# Side-chain changes in a minibinder against an NrdH-like glutaredoxin

Target, an NrdH-like glutaredoxin: MPIVTVYTTQNCQQCRGTKRALDKAGAEYETIEADAKNAHDLADAIRSRADELGVPATMPYVTVYDIHNTLIADWFGFQPGKITDYALVRDEDAA

Starting design, an 84-residue minibinder: NNKKGVNMEGAIEEGVEVIREIRKKGPNLSPSALQFVLLMLLKRMIAKGSPEEKKLYEEVAKIAKGKEGFQKLLKEAKKLDAAQ

Computed backbone of the complex, before any changes:
């Protein structure tokens, strides 16, 4: 049972695509607006993570945690393959 | 030899204060998102801190990485915010 968080910005087509794919997959997820007026610390954290991963900070940023609070995946942008790999299919064996 | 055990309460207090600052300045965050922001901020503080700050923030990070430790910090931060 993965815990999925989608960090979004306004006017973000890839964010919409990501949420639609998660909805179709029946995944549980939350959304957090990373471009809120007072979200400087969050925006800095996301940018720093993109730097660690060596990728552009192209929204959305998505995290997947397991029930043990372990980060099992995170990525930037619309990546339907990662949604399939981490948000849905592999946890069927545990359920 | 036993130096780190003595600083645990200081690290808890500092971790609580950092969480309170994040909550005060930013949007409402879920526990997982708050933990993410906290850990990334602590990495930055460790990288740029004085030797004493590095030691303190490393101890805070050890607490904040664990599920129980982070939940304890968050619970205390919420309690203090409510008592405001």
């Amino acid at each position: 049972m993965p815990i999925v968080t989608v960090y979004t910005t306004q006017n973000c087509q890839q964010c919409r695509g990501t949420k639609r794919a998660l909805d179709k997959a029946g995944a549980e997820y939350e959304t957090i607006e990373a471009d809120a007026k007072n979200a400087h610390d969050l925006a800095d954290a996301i940018r720093s993570r993109a730097d660690e991963l060596g990728v552009p900070a192209t929204m959305p940023y998505v995290t997947v945690y397991d029930i043990h609070n372990t980060l099992i995946a995170d990525w930037f942008g619309f990546q339907p393959g990662k949604i399939t790999d981490y948000a849905l299919v592999r946890d069927e064996d545990a359920a | 030899n036993n130096k780190k055990g003595v600083n645990m309460e200081g690290a808890i207090e500092e971790g609580v204060e950092v969480i309170r600052e994040i909550r005060k300045k930013g949007p409402n965050l879920s526990p997982s998102a708050l933990q993410f922001v906290l850990l990334m901020l602590l990495k930055r503080m460790i990288a740029k801190g004085s030797p004493e700050e590095k030691k303190l923030y490393e101890e805070v990070a050890k607490i904040a990485k664990g599920k129980e430790g982070f939940q304890k910090l968050l619970k205390e931060a919420k309690k203090l915010d409510a008592a405001q």

The site spanned a target helix carrying Asp41, Leu42, Ala45, Ile46, Arg49 and Glu52, strand residues including Tyr7, Ile32 and Tyr61, and loops bearing Ala39 and Asn69. The starting binder met this mix of hydrophobic and polar groups mainly through its second helix and the preceding loop.

All structures and outcomes here were computed, and none was measured. Each trial made one change to the running best and was compared with it.

## 1. Leu41→Lys

Changing Leu41 to lysine in the binder's second helix improved the modelled interface. The leucine had made no stable contact with the target, whereas the lysine lay against target Asp41 and formed a salt bridge with it. Pairing opposite charges probably accounted for the gain, and Lys41 was carried forward.

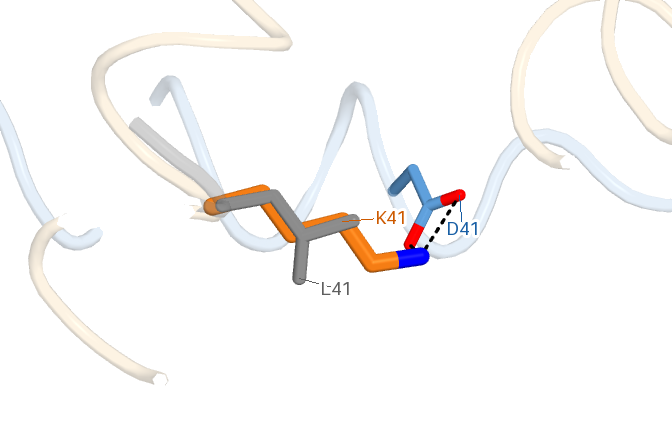
Binder Leu41→Lys is shown with the old side chain in gray, the new one in orange and target Asp41 in blue. Here and below, any dashes link polar atoms that lie close in one sampled model; the text counts only contacts that most of the models share.

## 2. Gly26→Asn

With Gly26→Asn in the loop before the binder's second helix, the design scored below the running best. Glycine had only grazed target Asn38. Asparagine touched target Ala39 and Asp41 and hydrogen-bonded to the Asp41 side chain and the backbone of His40 and Asp41. Binder Pro27, however, lost its contact with target Ala39, so the new bonds may have come at a cost to the loop's fit. Gly26 stayed.

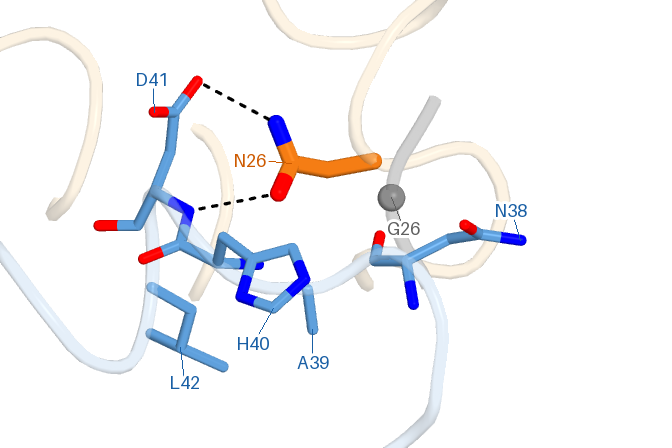
Binder Gly26→Asn is shown with target Asn38 through Leu42.

## 3. Lys25→Ile

The variant with Lys25→Ile, at the end of the binder's first helix, was predicted to bind far worse and was dropped. Isoleucine packed against target Asn38, which lysine had merely brushed, while binder Pro27 again lost target Ala39. A β-branched side chain may have disturbed the turn into the loop, though the contacts hardly explained so large a loss.

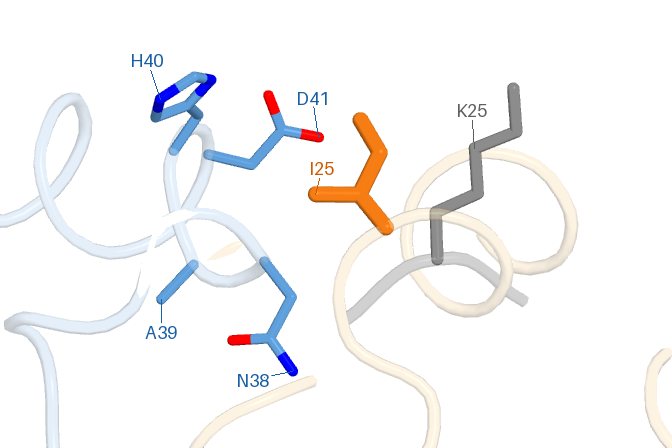
Binder Lys25→Ile appears beside target Asn38 through Asp41.

## 4. Ile22→Asn

Ile22→Asn, in the binder's first helix, was computed to be unfavorable and was not kept. Both side chains made only glancing contact with target Asp41, and binder Pro27 gained a contact with target Asn38. The cause may have lain within the binder, since asparagine suits helices and hydrophobic packing less well than isoleucine.

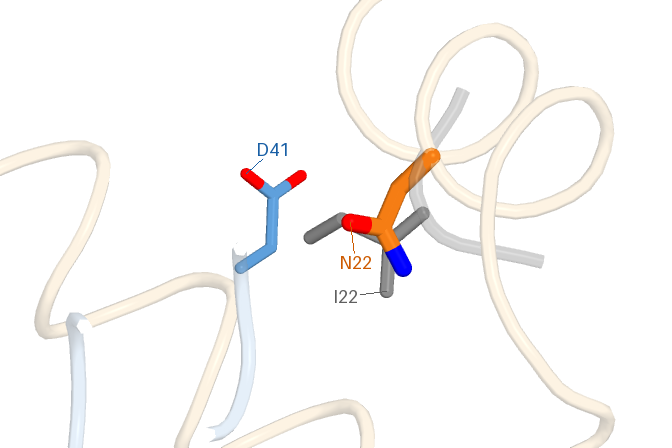
Binder Ile22→Asn is drawn with target Asp41.

## 5. Ser32→Arg

Ser32→Arg, early in the binder's second helix, scored above the running best. Serine had rested on target Tyr65. Arginine kept that contact, reached target Ile3 and hydrogen-bonded to target Asn69, suggesting that a long side chain with a polar tip suited this surface.

Elsewhere, binder Pro27 and Phe36 gained packing against target Asn38 and Leu42, respectively, while binder Leu29 and Lys41 lost theirs against target Ile32 and Asp41. Arg32 joined Lys41 in the running best.

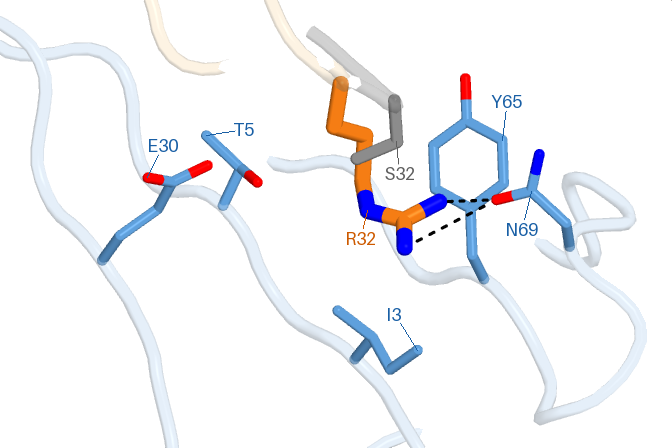
Binder Ser32→Arg is shown among target Ile3, Thr5, Glu30, Tyr65 and Asn69.

## 6. Phe36→Val

When Phe36 in the binder's second helix became valine, the modelled interface deteriorated sharply. The ring had nestled among target Leu42, Ala45, Ile46, Arg49 and Tyr61. The variant could not be placed reliably on the target, so its contacts were unknown, but valine was presumably too small for this largely hydrophobic patch. Phe36 was retained.

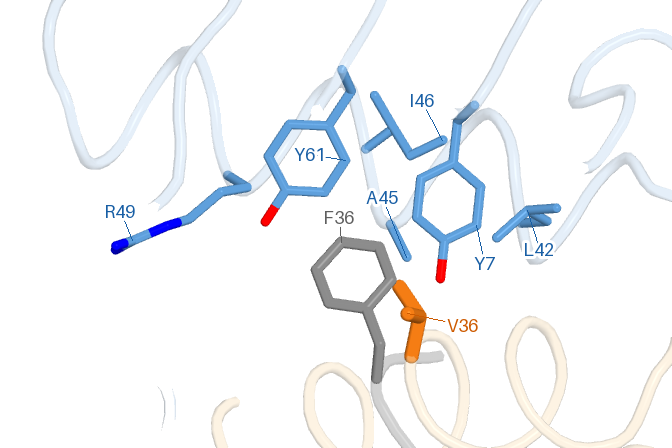
Binder Phe36→Val appears with target Tyr7, Leu42, Ala45, Ile46, Arg49 and Tyr61.

## 7. Phe36→Asp

Phe36→Asp, at the same binder position, scored far below the running best and was discarded. Again, no dependable model of the complex emerged. Aspartate lacks the ring's bulk and carries a charge that is costly to bury, which nearby target Arg49 apparently could not offset.

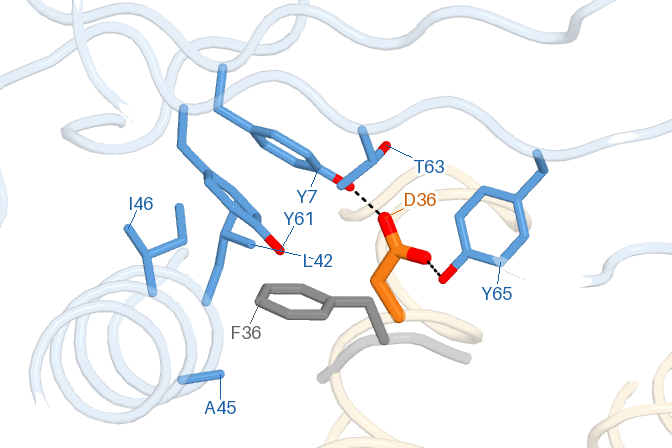
Binder Phe36→Asp is drawn with target residues including Tyr7, Leu42, Ile46 and Tyr61.

## 8. Lys43→Arg

Lys43→Arg, further along the binder's second helix, scored about level with the running best. Lysine had formed a salt bridge with target Glu52 while lying near the positive charge of target Arg49. Arginine bridged to target Asp51 and Glu52, packed against the latter and hydrogen-bonded to target Ser48. Binder Val37 and Arg44 also gained packing on the target helix. The richer contacts brought no predicted advantage, so Lys43 stayed.

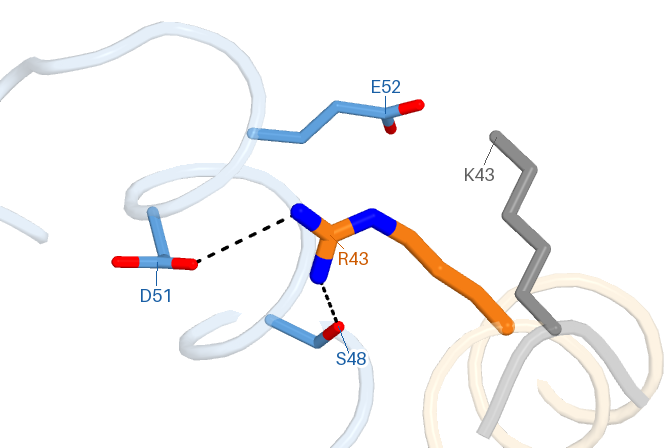
Binder Lys43→Arg is shown with target Ser48, Asp51 and Glu52.

## 9. Lys25→Glu

Reversing a binder charge with Lys25→Glu was computed to be neutral, and the change was not kept. Like lysine, glutamate scarcely reached target Asn38. Packing on the target shifted elsewhere, with gains at binder Ile22, Leu29 and Val37 and losses at Pro27 and Phe36. Taken with trial 3, this suggested that a flexible polar side chain mattered more here than the sign of its charge.

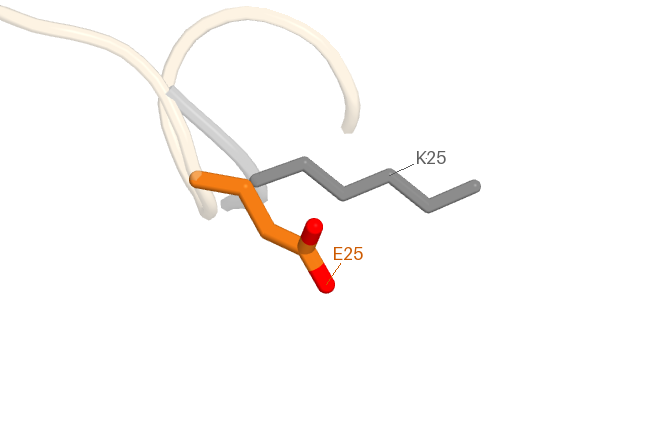
Binder Lys25→Glu is shown with no target residue close enough to draw.

## 10. Gly26→Asn

Gly26→Asn, now made in a binder carrying Arg32, gave a design predicted to bind better. As in trial 2, asparagine replaced glycine's faint contact with packing on target Ala39 and Asp41 and hydrogen bonds to His40 and Asp41, while binder Pro27 lost target Ala39. This time binder Leu29 also gained target Leu42, and binder Arg32 and Ala33 settled against target Ile32. Binder Ser30 lost its hydrogen bond to target Glu30, and binder Arg32 left target Ile3.

Only Ser32→Arg distinguished the two backgrounds, so the effect of Asn26 appeared to depend on Arg32, perhaps through a shift in how the binder sat. Asn26 was carried forward.

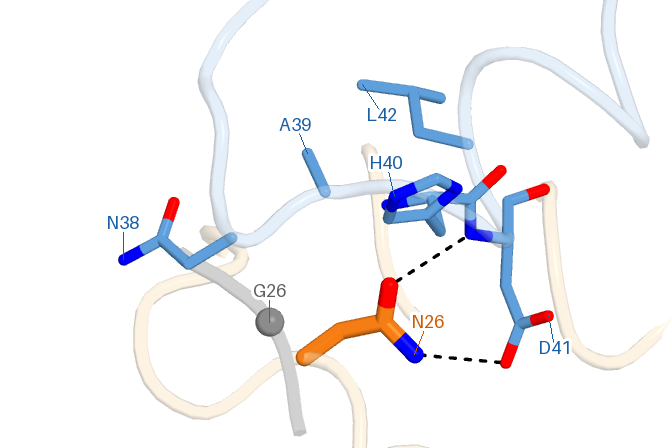
Binder Gly26→Asn appears alongside target Asn38 through Leu42.

## 11. Phe36→Val

Repeated on the new running best, binder Phe36→Val was computed to be strongly unfavorable. Valine only skimmed target Tyr7, Leu42 and Ala45 and missed the ring's other partners, Ile46, Arg49 and Tyr61. Binder Leu29 gained target Ala39, and binder Arg44 formed a salt bridge with target Asp44, but these evidently could not replace the ring's packing. Phe36 remained.

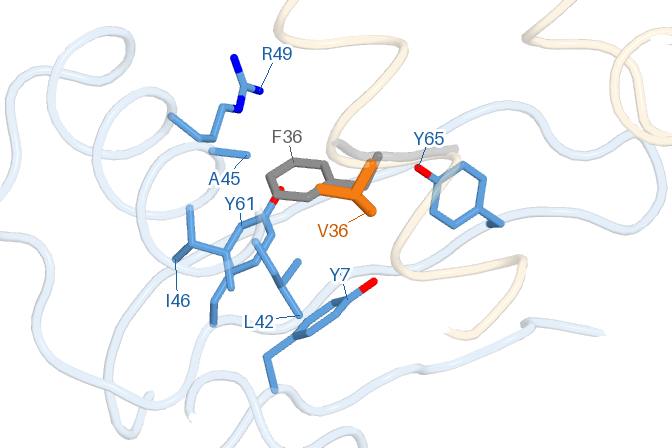
Binder Phe36→Val is shown with target residues including Tyr7, Leu42, Ala45, Ile46 and Tyr61.

## 12. Lys43→Tyr

A binder carrying Lys43→Tyr was predicted to bind far worse and was set aside. Tyrosine gave up the salt bridge to target Glu52 and found no lasting partner, and a backbone hydrogen bond from binder Lys65 to target Asn69 also disappeared. Since arginine had been tolerated, positive charge was probably what this position needed.

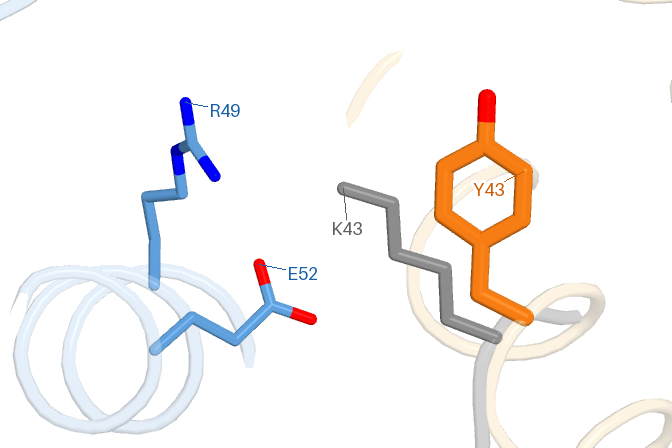
Binder Lys43→Tyr is drawn beside target Arg49 and Glu52.

## 13. Gln35→Leu

After Gln35→Leu in the binder's second helix, the modelled interface deteriorated. Glutamine had hydrogen-bonded to target Asn69, but leucine's side chain cannot do so and made only marginal contact. Binder Lys67 lost its contact with that asparagine too. A polar partner seemed to suit this target loop, and Gln35 was kept.

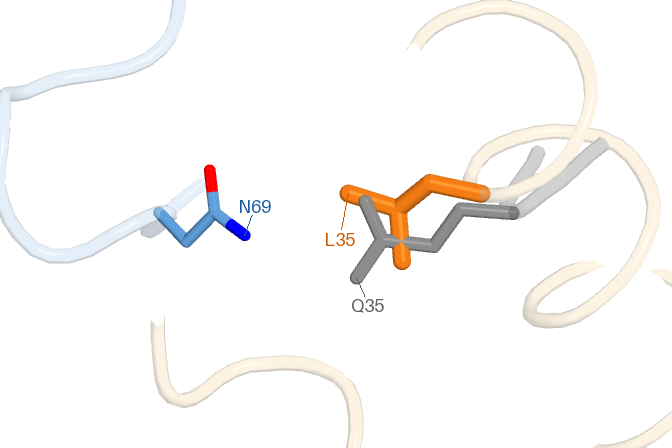
Binder Gln35→Leu appears with target Asn69.

## 14. Lys41→Arg

Exchanging binder Lys41 for arginine left predicted binding about the same. Lysine had both packed against target Asp41 and formed a salt bridge with it, while arginine kept only the bridge. This supported charge pairing as the useful feature in trial 1. The running best kept Lys41.

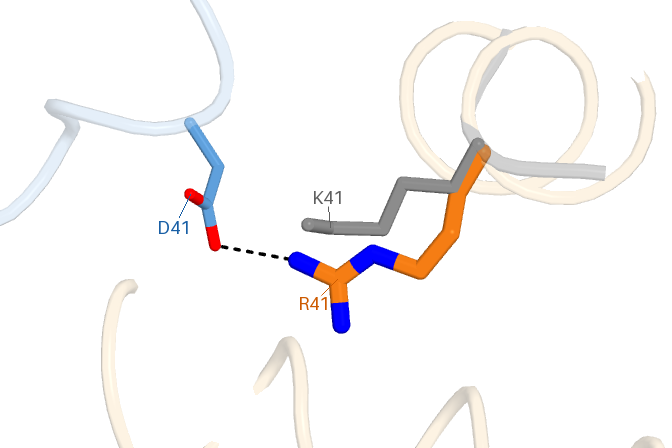
Binder Lys41→Arg is shown next to target Asp41.

## 15. Ala11→Ile

Ala11→Ile, in the binder's first helix, scored on a par with the running best and was not adopted. Neither residue engaged the target consistently, which probably explained why the added bulk mattered little. The backbone hydrogen bond from binder Lys65 to target Asn69 was lost here too, so its loss alone was unlikely to explain trial 12.

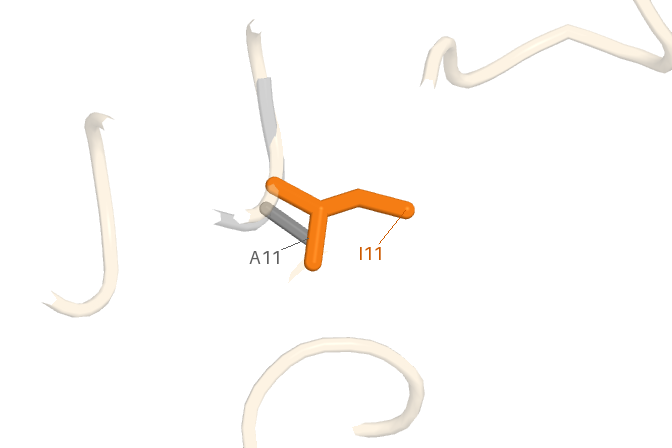
Binder Ala11→Ile appears with no target residue near enough to include.

## 16. Lys67→Leu

In the binder's fourth helix, Lys67→Leu was computed to be neutral. Both side chains leaned against target Asn69, so this contact apparently required no charge, and leucine could stand in for lysine's hydrocarbon stem. Lys67 was left in place.

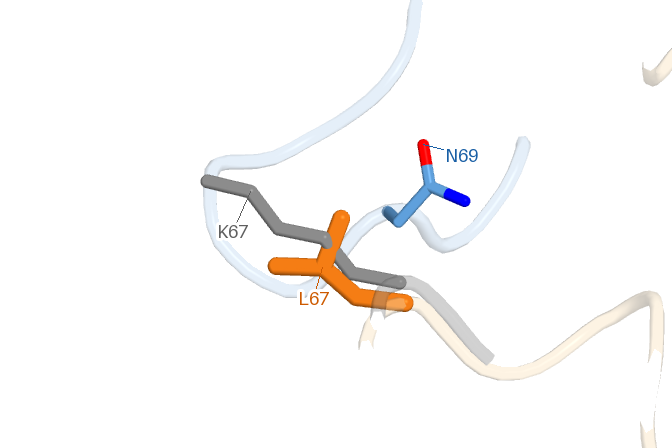
Binder Lys67→Leu is drawn with target Asn69.

## 17. Val37→Gln

With Val37→Gln in the binder's second helix, the design scored far below the running best. Glutamine still touched target Asp41 and Leu42, as valine had. Binder Asn26, however, lost its packing on target Ala39 and its hydrogen bonds to the target backbone at His40 and Asp41. The longer, polar side chain may have displaced the neighboring binder loop. Val37 stayed.

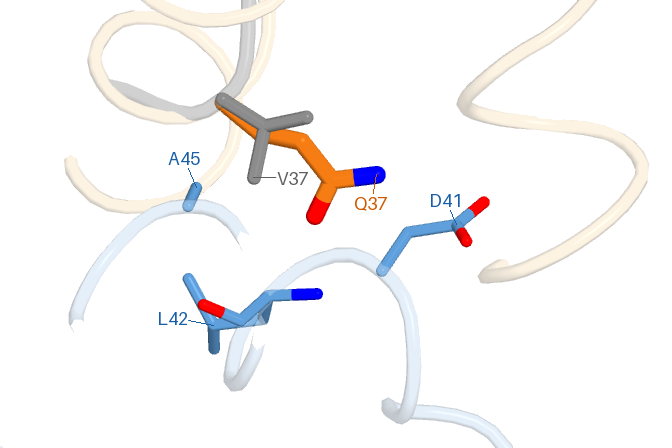
Binder Val37→Gln is shown with target Asp41, Leu42 and Ala45.

## 18. Asn26→His

Asn26→His in the binder loop gave a variant predicted to bind worse, which was not kept. Histidine preserved the contacts with target Ala39 and Asp41, hydrogen bonds included, but packed against target His40 instead of bonding to its backbone. Asparagine's compact amide probably matched the start of this target helix more closely than a ring could.

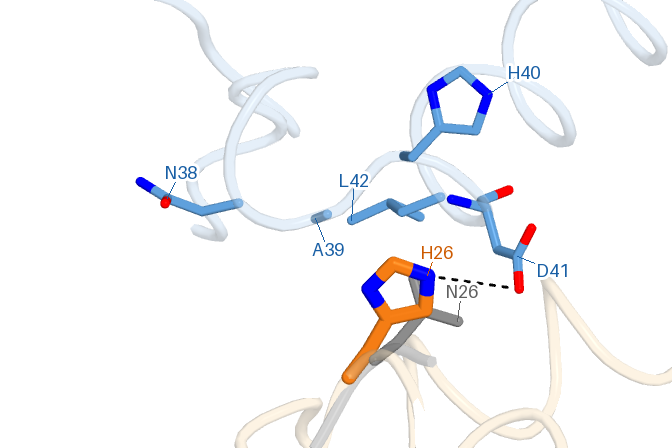
Binder Asn26→His appears beside target Asn38 through Leu42.

## 19. Arg32→Tyr

When binder Arg32 became tyrosine, the modelled interface deteriorated greatly. Tyrosine lay against target Ile3 and Tyr65 but lacked arginine's contacts with target Thr5 and Ile32 and its hydrogen bond to Asn69. Binder Ala33 traded target Ile32 and Leu42 for Tyr7, and binder Asn26 lost its packing on target Asp41. New contacts from binder Ser30 to target Glu30 and from binder Gln35 to target Asn69 did not compensate. The rigid ring may have undone the fit seen in trial 10, and Arg32 was retained.

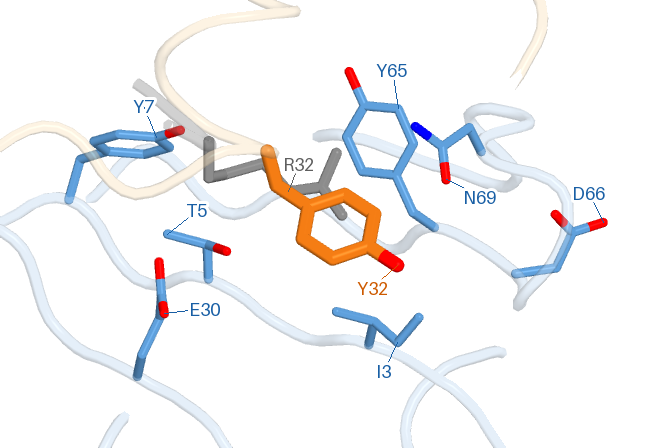
Binder Arg32→Tyr is drawn with target residues including Ile3, Thr5, Tyr7, Tyr65 and Asn69.

## The overall best design and what this target wants

The best design of the series: NNKKGVNMEGAIEEGVEVIREIRKKNPNLSPRALQFVLLMKLKRMIAKGSPEEKKLYEEVAKIAKGKEGFQKLLKEAKKLDAAQ

It combined Leu41→Lys, Ser32→Arg and Gly26→Asn and was predicted to bind far better than the start, with a confidently modelled interface.

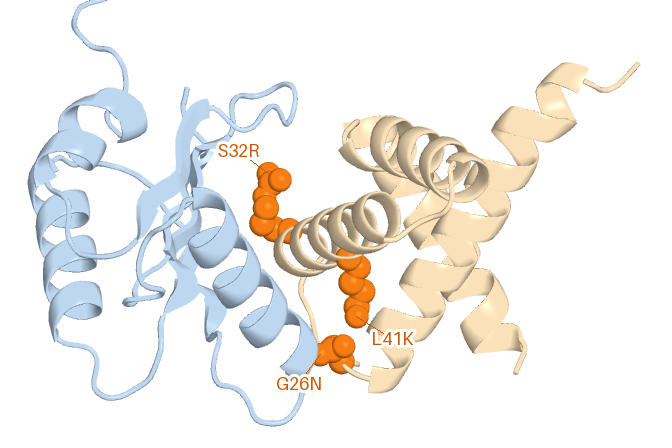
The whole final complex is shown with the target in pale blue, the binder in pale orange and the side chains that differ from the start as orange spheres.

The predictions favored a hydrophobic center, with a large ring at binder position 36 covering the patch around target Leu42, Ile46 and Tyr61, and a compact nonpolar valine at 37. Beside it, they favored lysine or arginine at binder positions 41 and 43, facing target Asp41 and Glu52. Toward target Asn69, they preferred hydrogen-bonding side chains: a long, flexible arginine at binder position 32 and glutamine at 35. Asparagine at binder position 26 suited target His40 and Asp41, but was favorable only alongside Arg32. Binder Met40 also packed on the target helix, though it was never varied, while binder positions 11 and 67 tolerated the changes tried.

The predictions argued against shrinking or charging binder position 36, lengthening 37 to glutamine, or placing tyrosine at 32 or 43 or isoleucine at 25. Less strongly, they disfavored asparagine at 22, histidine at 26 and leucine at 35.